Client: The target is a cupin type-2 domain-containing protein from Chloroflexota.

Target sequence: MPFCNIKSRPELEVAPNAMTKTFWGENMLLSLIKLQPHTEVPTHRHTHEQVGIVLEGEVLLWIGNEQCLLKSGDCFIVPSNVDHGACTEASHSLIADIFSPIREEFIY

Starting binder: GISVEEGVRELLRGNPEEAIRRIAREADDRTADEIFERAVEEMGEREMLDAFRRAFRSAKSRAERSELFRVYQSYFLALARLRR

Computed backbone of the complex, before any changes:
């Protein structure tokens, strides 16, 4: 069945205080990640290309040598193997990310 | 740097927070991945998550948090493989 049930999906803790729910097809993985207030996803990189959109709240995102405070509706692209990270302050953030190819560590 | 055997021993001797910090300082990605792949079945998930949280809280720089997160990703990958 191609429709996903977000409510029943168990959460994965992908970074301290950062919870995600993931769904995947053959070549792409969708991650719905919620960052609590005052949460950091430290600088990291991965081979998977990543695109994303902020669904709720705000997040400070750095990608390579650039950074931007993103709000609901803002989109971003993380090229393969580019250092990036994120943090929240007083506001939570809900972000939809898509990875290609599928990230093995996010399958459950 | 730390060997795979040393890393596994450090994790299992009952102070996982210190082991995590040492692995973050001394292991490259491949070594960290192998350490956690070998150790993950013998470790309590709650205990490990608590140890990572303590290590992150005690970190003194953004660079240190990045290295700890790299190690966390190795643990997370090992957990994902174990669940399958």
């Amino acid at each position: 069945m191609p429709f996903c049930n977000i409510k029943s999906r168990p959460e994965l803790e992908v970074a301290p205080n950062a919870m995600t729910k993931t769904f995947w097809g053959e070549n792409m993985l969708l991650s719905l990640i919620k960052l609590q207030p005052h949460t950091e996803v430290p600088t990291h990189r991965h081979t998977h290309e990543q695109v994303g959109i902020v669904l709720e709240g705000e997040v400070l995102l750095w990608i390579g040598n650039e950074q931007c405070l993103l709000k609901s509706g803002d989109c971003f692209i993380v090229p393969s193997n580019v250092d990036h990270g994120a943090c929240t302050e007083a506001s939570h953030s809900l972000i939809a990310d898509i990875f290609s190819p599928i990230r093995e560590e996010f399958i459950y | 740097g730390i060997s795979v055997e040393e890393g596994v021993r450090e994790l299992l001797r009952g102070n996982p927070e210190e082991a995590i910090r040492r692995i973050a300082r001394e292991a490259d990605d491949r070594t960290a991945d192998e350490i956690f792949e070998r150790a993950v079945e013998e470790m309590g998930e709650r205990e490990m998550l608590d140890a990572f949280r303590r290590a992150f809280r005690s970190a003194k720089s953004r660079a240190e948090r990045s290295e700890l997160f790299r190690v966390y990703q190795s643990y997370f990958l090992a957990l994902a493989r174990l669940r399958r």

Consultant: All the structures and binding outcomes here are computed predictions, not measurements.

Client: The first variant is p.Arg65Glu. Binder Arg65 forms a salt bridge with target Glu40 and rests against Pro42. What happens?

Consultant: By the model, it is less likely to bind, so the starting design remains the template, the best design so far. Glu65 still touches Pro42 but puts a negative charge beside Glu40, probably turning attraction into repulsion.

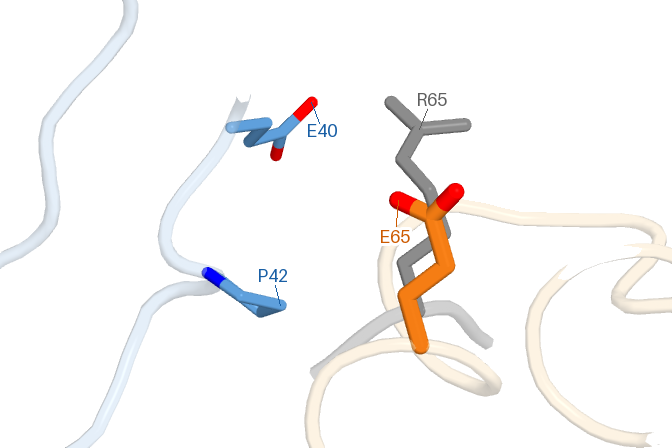
The p.Arg65Glu edit beside target Glu40 and Pro42, with the old side chain gray, the new one orange and target residues blue. In every panel, a dashed line is a polar contact in that particular model; the text counts only contacts that most of the models share.

Client: What about p.Arg83Lys? Binder Arg83 only grazes target Leu12.

Consultant: The predicted chance of binding is about the same, and the template stays. Lys83 makes no lasting contact, suggesting little is at stake in this swap.

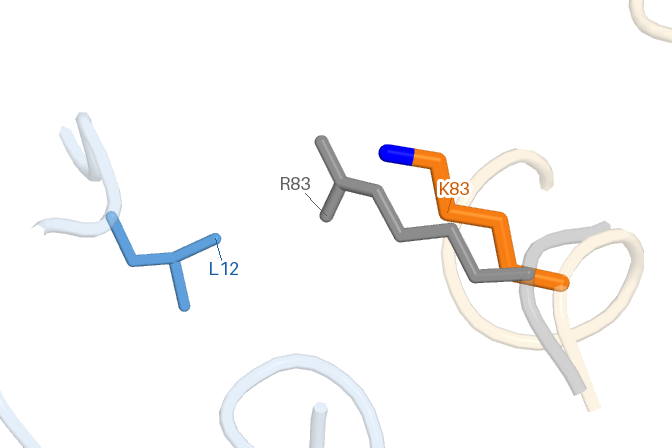
The p.Arg83Lys edit near target Leu12.

Client: Next come p.Phe76Leu and p.Leu77Lys. Phe76 lies against target Leu12, Val14, Glu105 and Phe106, and Leu77 against Glu104 and Glu105.

Consultant: The model finds this variant more likely to bind, and it becomes the template. Leu76 keeps only Glu105, while Lys77 touches both glutamates. Binder Gln73 gains a hydrogen bond to target Arg103, and binder Ala80 and Arg83 reach Ile107 and Tyr108, respectively. Lysine plausibly suits this acidic loop, and the smaller leucine may let the helix settle differently, but their effects cannot be separated.

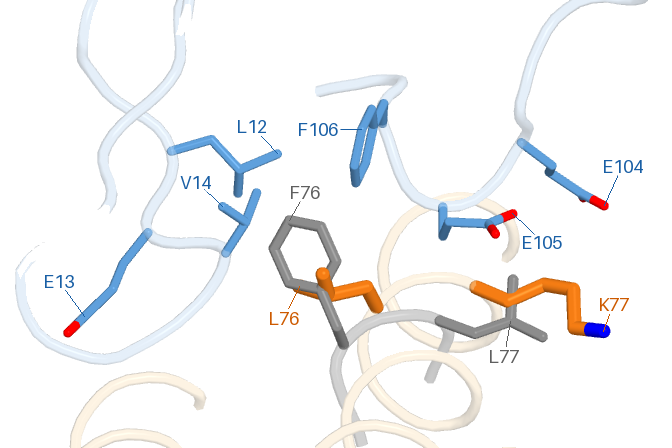
The p.Phe76Leu and p.Leu77Lys edits with target Leu12, Val14, Glu104, Glu105 and Phe106.

Client: And p.Ser66Leu, p.Phe69His and p.Ala80Phe? Ser66 hydrogen-bonds to the target's Thr43 backbone, Phe69 sits among Ala15, Val41, Pro42 and His44, and Ala80 touches Glu104 and Ile107.

Consultant: Binding is predicted to be far less likely, and the edits are dropped. The binder cannot be placed reliably, so its new contacts are unknown. Losing the serine hydroxyl, making position 69 more polar or crowding position 80 could each contribute.

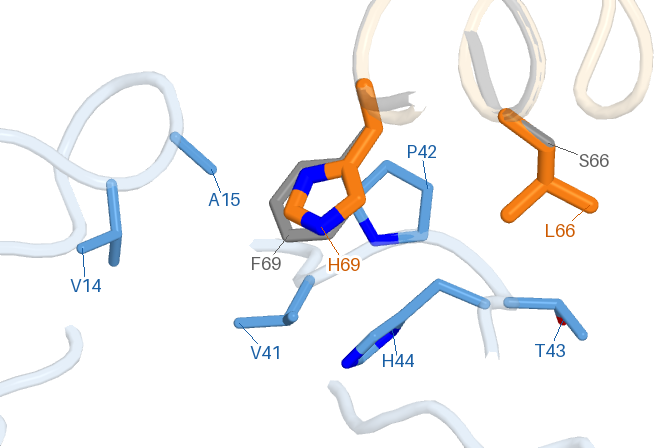
The p.Phe69His and p.Ser66Leu edits, laid onto the template's pose, near target Ala15, Val41, Pro42, Thr43 and His44.

Client: How about p.Phe56Arg, p.Phe69Met and p.Arg81Gln? Phe56 covers target Pro16, Phe69 occupies the pocket by Val41 and His44, and Arg81 pairs with Glu104.

Consultant: This variant is far less likely to bind, by the model, and the template stands. No trustworthy arrangement emerges. Two aromatic rings and a charge disappear together, so the cause is unclear.

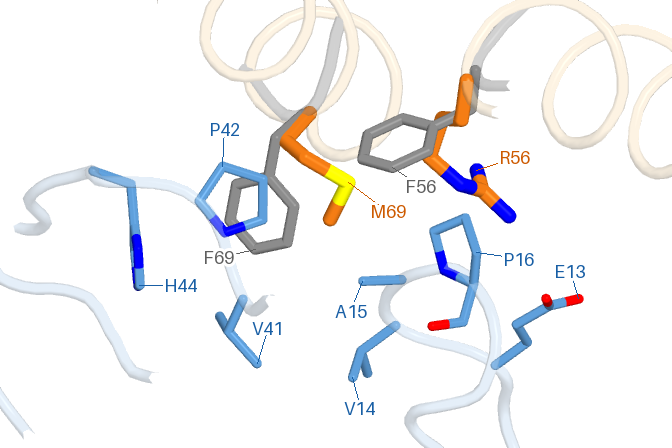
The p.Phe69Met and p.Phe56Arg edits, superimposed on the template's pose, near target Pro16, Val41 and His44.

Client: Take p.Ser66Arg with p.Arg81Lys. Ser66 bonds to the target's Thr43 backbone, and Arg81 forms a salt bridge with Glu104.

Consultant: The model makes binding far less likely, so neither is kept. Arg66 finds a salt bridge with target Asp83 but loses the backbone bond, while Lys81 has no steady partner. The new ion pair apparently cannot replace what is lost.

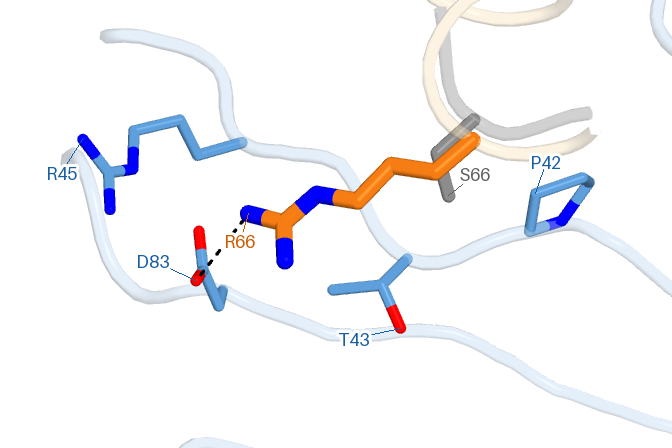
The p.Ser66Arg edit with target Thr43, Arg45 and Asp83.

Client: What of p.Arg53Lys, p.Arg65Lys and p.Leu76Tyr? The arginines pair with target Glu13 and Glu40, respectively, and Leu76 touches Glu105.

Consultant: It is predicted to be less likely to bind than the template, which stays. Both lysines keep their salt bridges, and Tyr76 adds target Leu12, Val14 and Phe106. However, binder Gln73, Lys77 and Ala80 lose Arg103, Glu104 and Ile107, respectively. A ring at 76 may shift the helix against that loop, though the lysines could also matter.

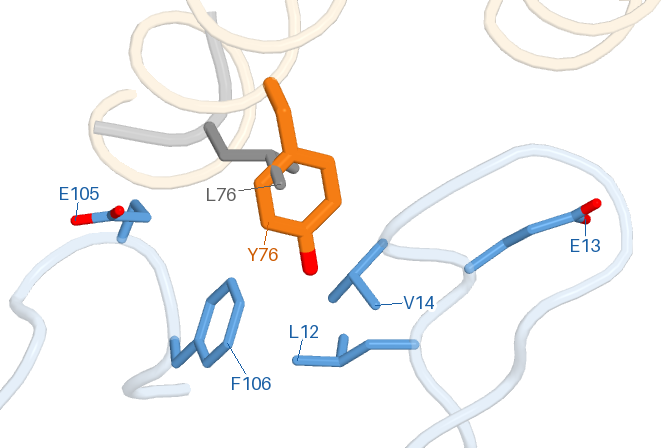
The p.Leu76Tyr edit with target Leu12, Val14, Glu105 and Phe106.

Client: Then p.Arg53Val and p.Ala80Val? Arg53 bridges to target Glu13, and Ala80 sits against Glu104 and Ile107.

Consultant: By the model, this pair is far less likely to bind and is set aside. Val53 loses touch with the target, and Val80 instead meets Leu12, Glu105 and Tyr108. Binder Gln73 also loses its bond to Arg103. The missing charge and the added bulk at 80 are both plausible causes.

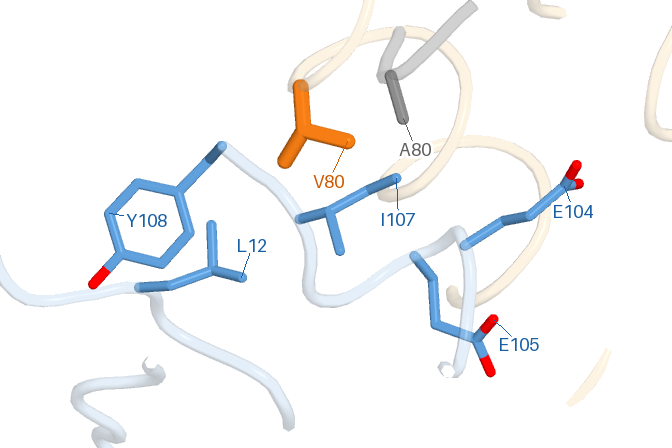
The p.Ala80Val edit among target Leu12, Glu104, Glu105, Ile107 and Tyr108.

Client: Consider p.Phe56Met, p.Arg62Tyr and p.Arg65Asn. Phe56 touches target Pro16, and both arginines pair with Glu40.

Consultant: Predicted binding becomes far less likely, leaving the template unchanged. Met56 spans target Pro16 and Pro42, Tyr62 has no stable contact, and Asn65 retains only Pro42. Depriving Glu40 of both positive partners probably hurts.

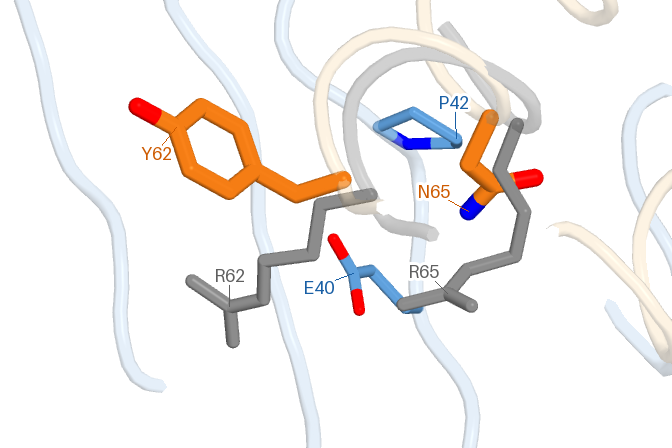
The p.Arg62Tyr and p.Arg65Asn edits near target Glu40 and Pro42.

Client: What do p.Phe69Trp and p.Tyr72Phe do? Phe69 fills its pocket, while Tyr72 touches target Val14 and hydrogen-bonds to the Glu13 backbone.

Consultant: They leave the design far less likely to bind in the model, and are discarded. Trp69 bonds to the target's Val14 backbone but loses Ala15. Phe72 touches Glu13 and Val14 without the hydrogen bond. Tryptophan may fit the pocket poorly, although this variant does not isolate it.

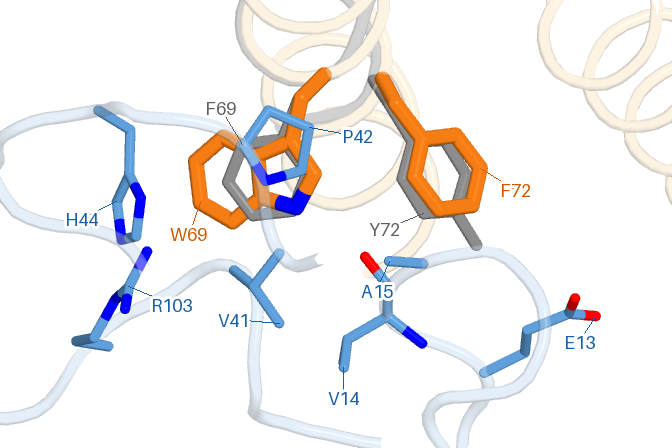
The p.Phe69Trp and p.Tyr72Phe edits with target Glu13, Val14, Ala15, Val41 and His44.

Client: And p.Tyr72Gln alone, replacing that same tyrosine beside target Glu13 and Val14?

Consultant: This one is more likely to bind, by the model, and becomes the template. Gln72 only brushes target Glu13, Val14 and Ala15, while binder Leu49 and Arg53 now press against Glu13. Removing the ring may let their helix approach, but the contacts explain the gain only partly.

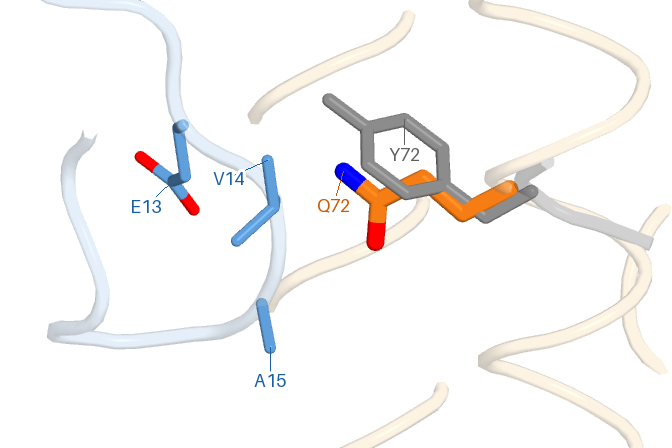
The p.Tyr72Gln edit beside target Glu13, Val14 and Ala15.

Client: Next are p.Phe69Glu, p.Gln72Tyr and p.Tyr75Phe. Phe69 sits in the pocket, Gln72 skims the target strand around Val14, and Tyr75 has no regular contact.

Consultant: The model rates binding far less likely and gives no dependable placement, so the template holds. Burying a charge in the largely nonpolar pocket is a likely cost, and the variant also undoes the favorable edit at 72.

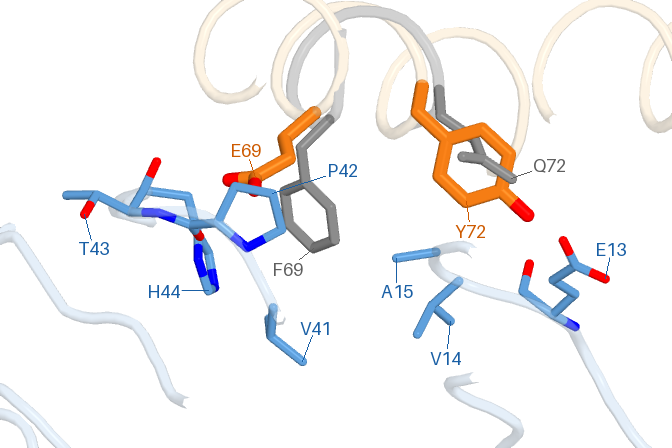
The p.Phe69Glu and p.Gln72Tyr edits, overlaid on the template's pose, near target Glu13, Val14, Val41 and His44.

Client: What about p.Glu42Gln? Binder Glu42, in the third helix, has no steady contact with the target.

Consultant: It is about as likely to bind, by the model, and is not adopted. Gln42 makes no steady contact either, which probably explains the indifference.

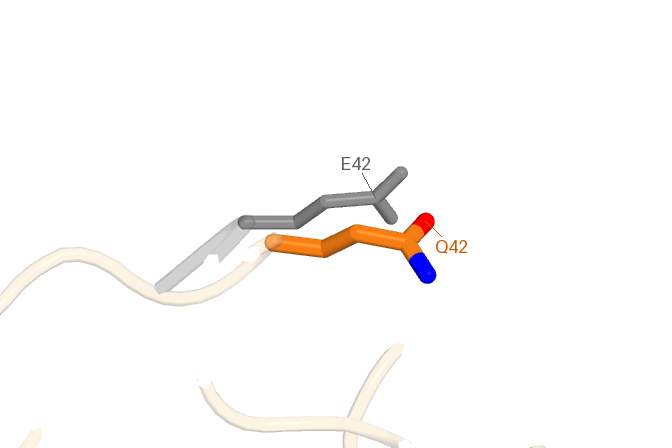
The p.Glu42Gln edit, with no target residue close enough to draw.

Client: Now p.Phe56Met, p.Phe69Tyr and p.Ala78Gly. Phe56 touches target Pro16, Phe69 contacts Ala15, Val41, Pro42 and His44, and Ala78 has no lasting partner.

Consultant: Together they make binding more likely in the model, and all three enter the template. Tyr69 keeps the pocket contacts and adds a hydrogen bond to target Arg103, while binder Gln73 switches from Arg103 to the Val14 backbone. Met56 reaches Pro16 and Pro42, and Gly78 stays out of the interface. The added hydroxyl and flexible methionine may both help, but neither is isolated.

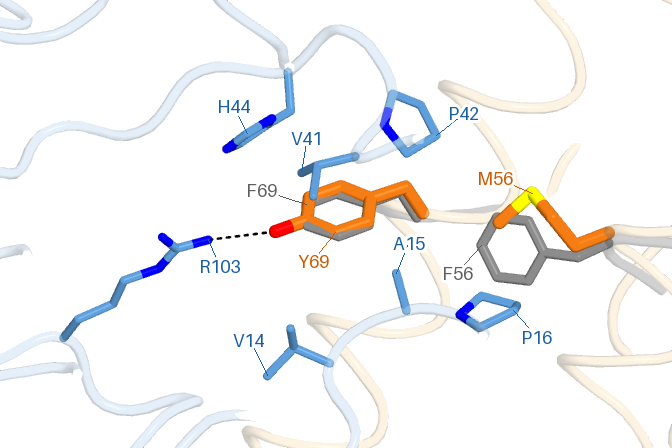
The p.Phe69Tyr and p.Phe56Met edits with target Pro16, Val41, Pro42, His44 and Arg103.

Client: How do p.Leu76Arg and p.Arg81His fare? Leu76 now touches target Val14 and Glu105, and Arg81 pairs with Glu104.

Consultant: The variant is predicted to be far less likely to bind and is not kept. Its position is too uncertain to read contacts. Arginine may sit badly beside nonpolar Val14, and mostly neutral histidine is probably a poor partner for Glu104.

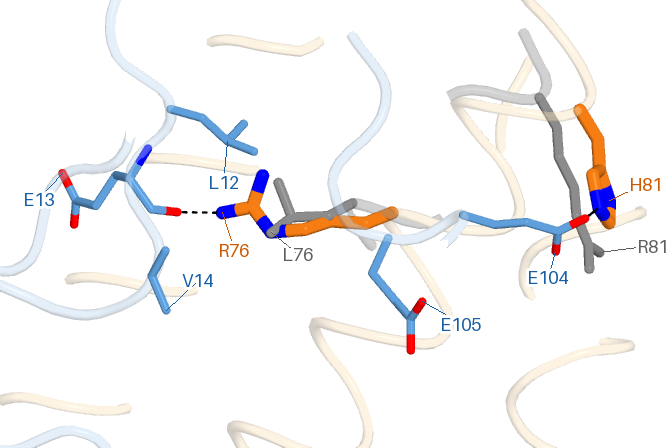
The p.Leu76Arg and p.Arg81His edits near target Val14, Glu104 and Glu105.

Client: And p.Arg53Lys with p.Leu76His? Arg53 pairs with target Glu13 and touches Pro16, while Leu76 lies against Val14 and Glu105.

Consultant: By the model, binding is far less likely, so the template stays. Lys53 keeps the salt bridge but loses Pro16. His76 trades Val14 for Leu12 and bonds to the Glu13 backbone, while binder Tyr69 and Gln73 lose their hydrogen bonds. The local gain seems to come at the expense of neighboring contacts.

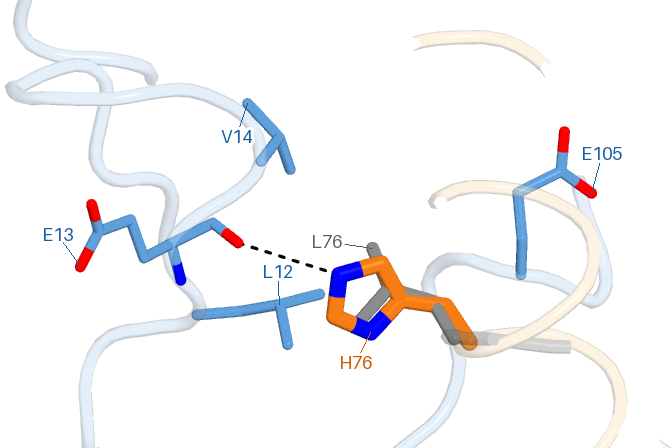
The p.Leu76His edit with target Leu12, Glu13, Val14 and Glu105.

Client: What about p.Tyr69Trp alone? Tyr69 fills the pocket and bonds to target Arg103.

Consultant: It is far less likely to bind, by the model, and tyrosine stays. Trp69 retains target Val41, Pro42 and His44 but loses Ala15 and Arg103. Binder Gln72 also loses a bond it makes to the Glu13 backbone in the template. The larger ring probably has the wrong shape for this site.

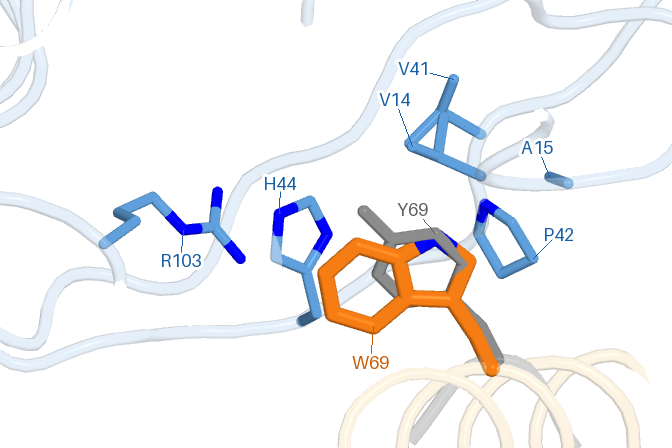
The p.Tyr69Trp edit among target Ala15, Val41, Pro42, His44 and Arg103.

Client: Which design is best overall?

Consultant: The current template, carrying p.Phe56Met, p.Phe69Tyr, p.Tyr72Gln, p.Phe76Leu, p.Leu77Lys and p.Ala78Gly. By the model, it is far more likely to bind than the start, and its interface is predicted with confidence.

Final binder: GISVEEGVRELLRGNPEEAIRRIAREADDRTADEIFERAVEEMGEREMLDAFRRAMRSAKSRAERSELYRVQQSYLKGLARLRR

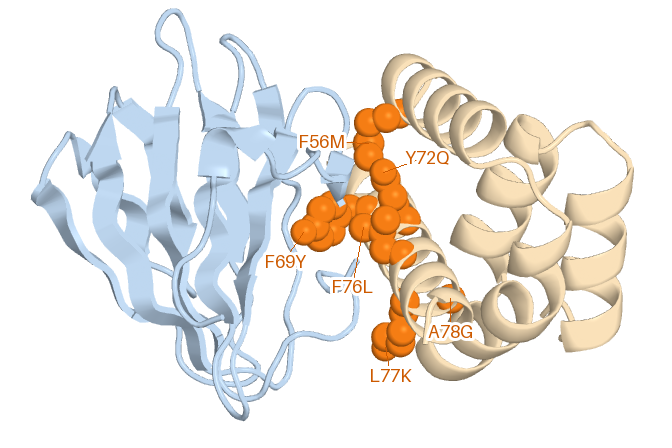
The final complex, with the target pale blue, the binder pale orange and side chains that differ from the start as orange spheres.

Client: So what does this target want from a binder?

Consultant: The predictions favor a six-membered aromatic ring at binder position 69, with tyrosine able to fill the pocket and reach target Arg103. Around it, they favor positive charges facing the target's glutamates: Arg53 at Glu13, Arg65 at Glu40, Arg81 at Glu104, and Lys77 beside Glu104 and Glu105. Binder Ser66, Gln72 and Gln73 supply hydrogen bonds to the target backbone, while Met56, Leu76 and small Ala80 provide nonpolar packing.

The clearest things to avoid are a negative charge at 65 and tryptophan at 69, and glutamine is preferred to tyrosine at 72. Less certainly, because those edits come in groups, the predictions disfavor giving up the salt bridges, enlarging 66 or 80, placing histidine, methionine or glutamate at 69, and putting a ring or a charge at 76.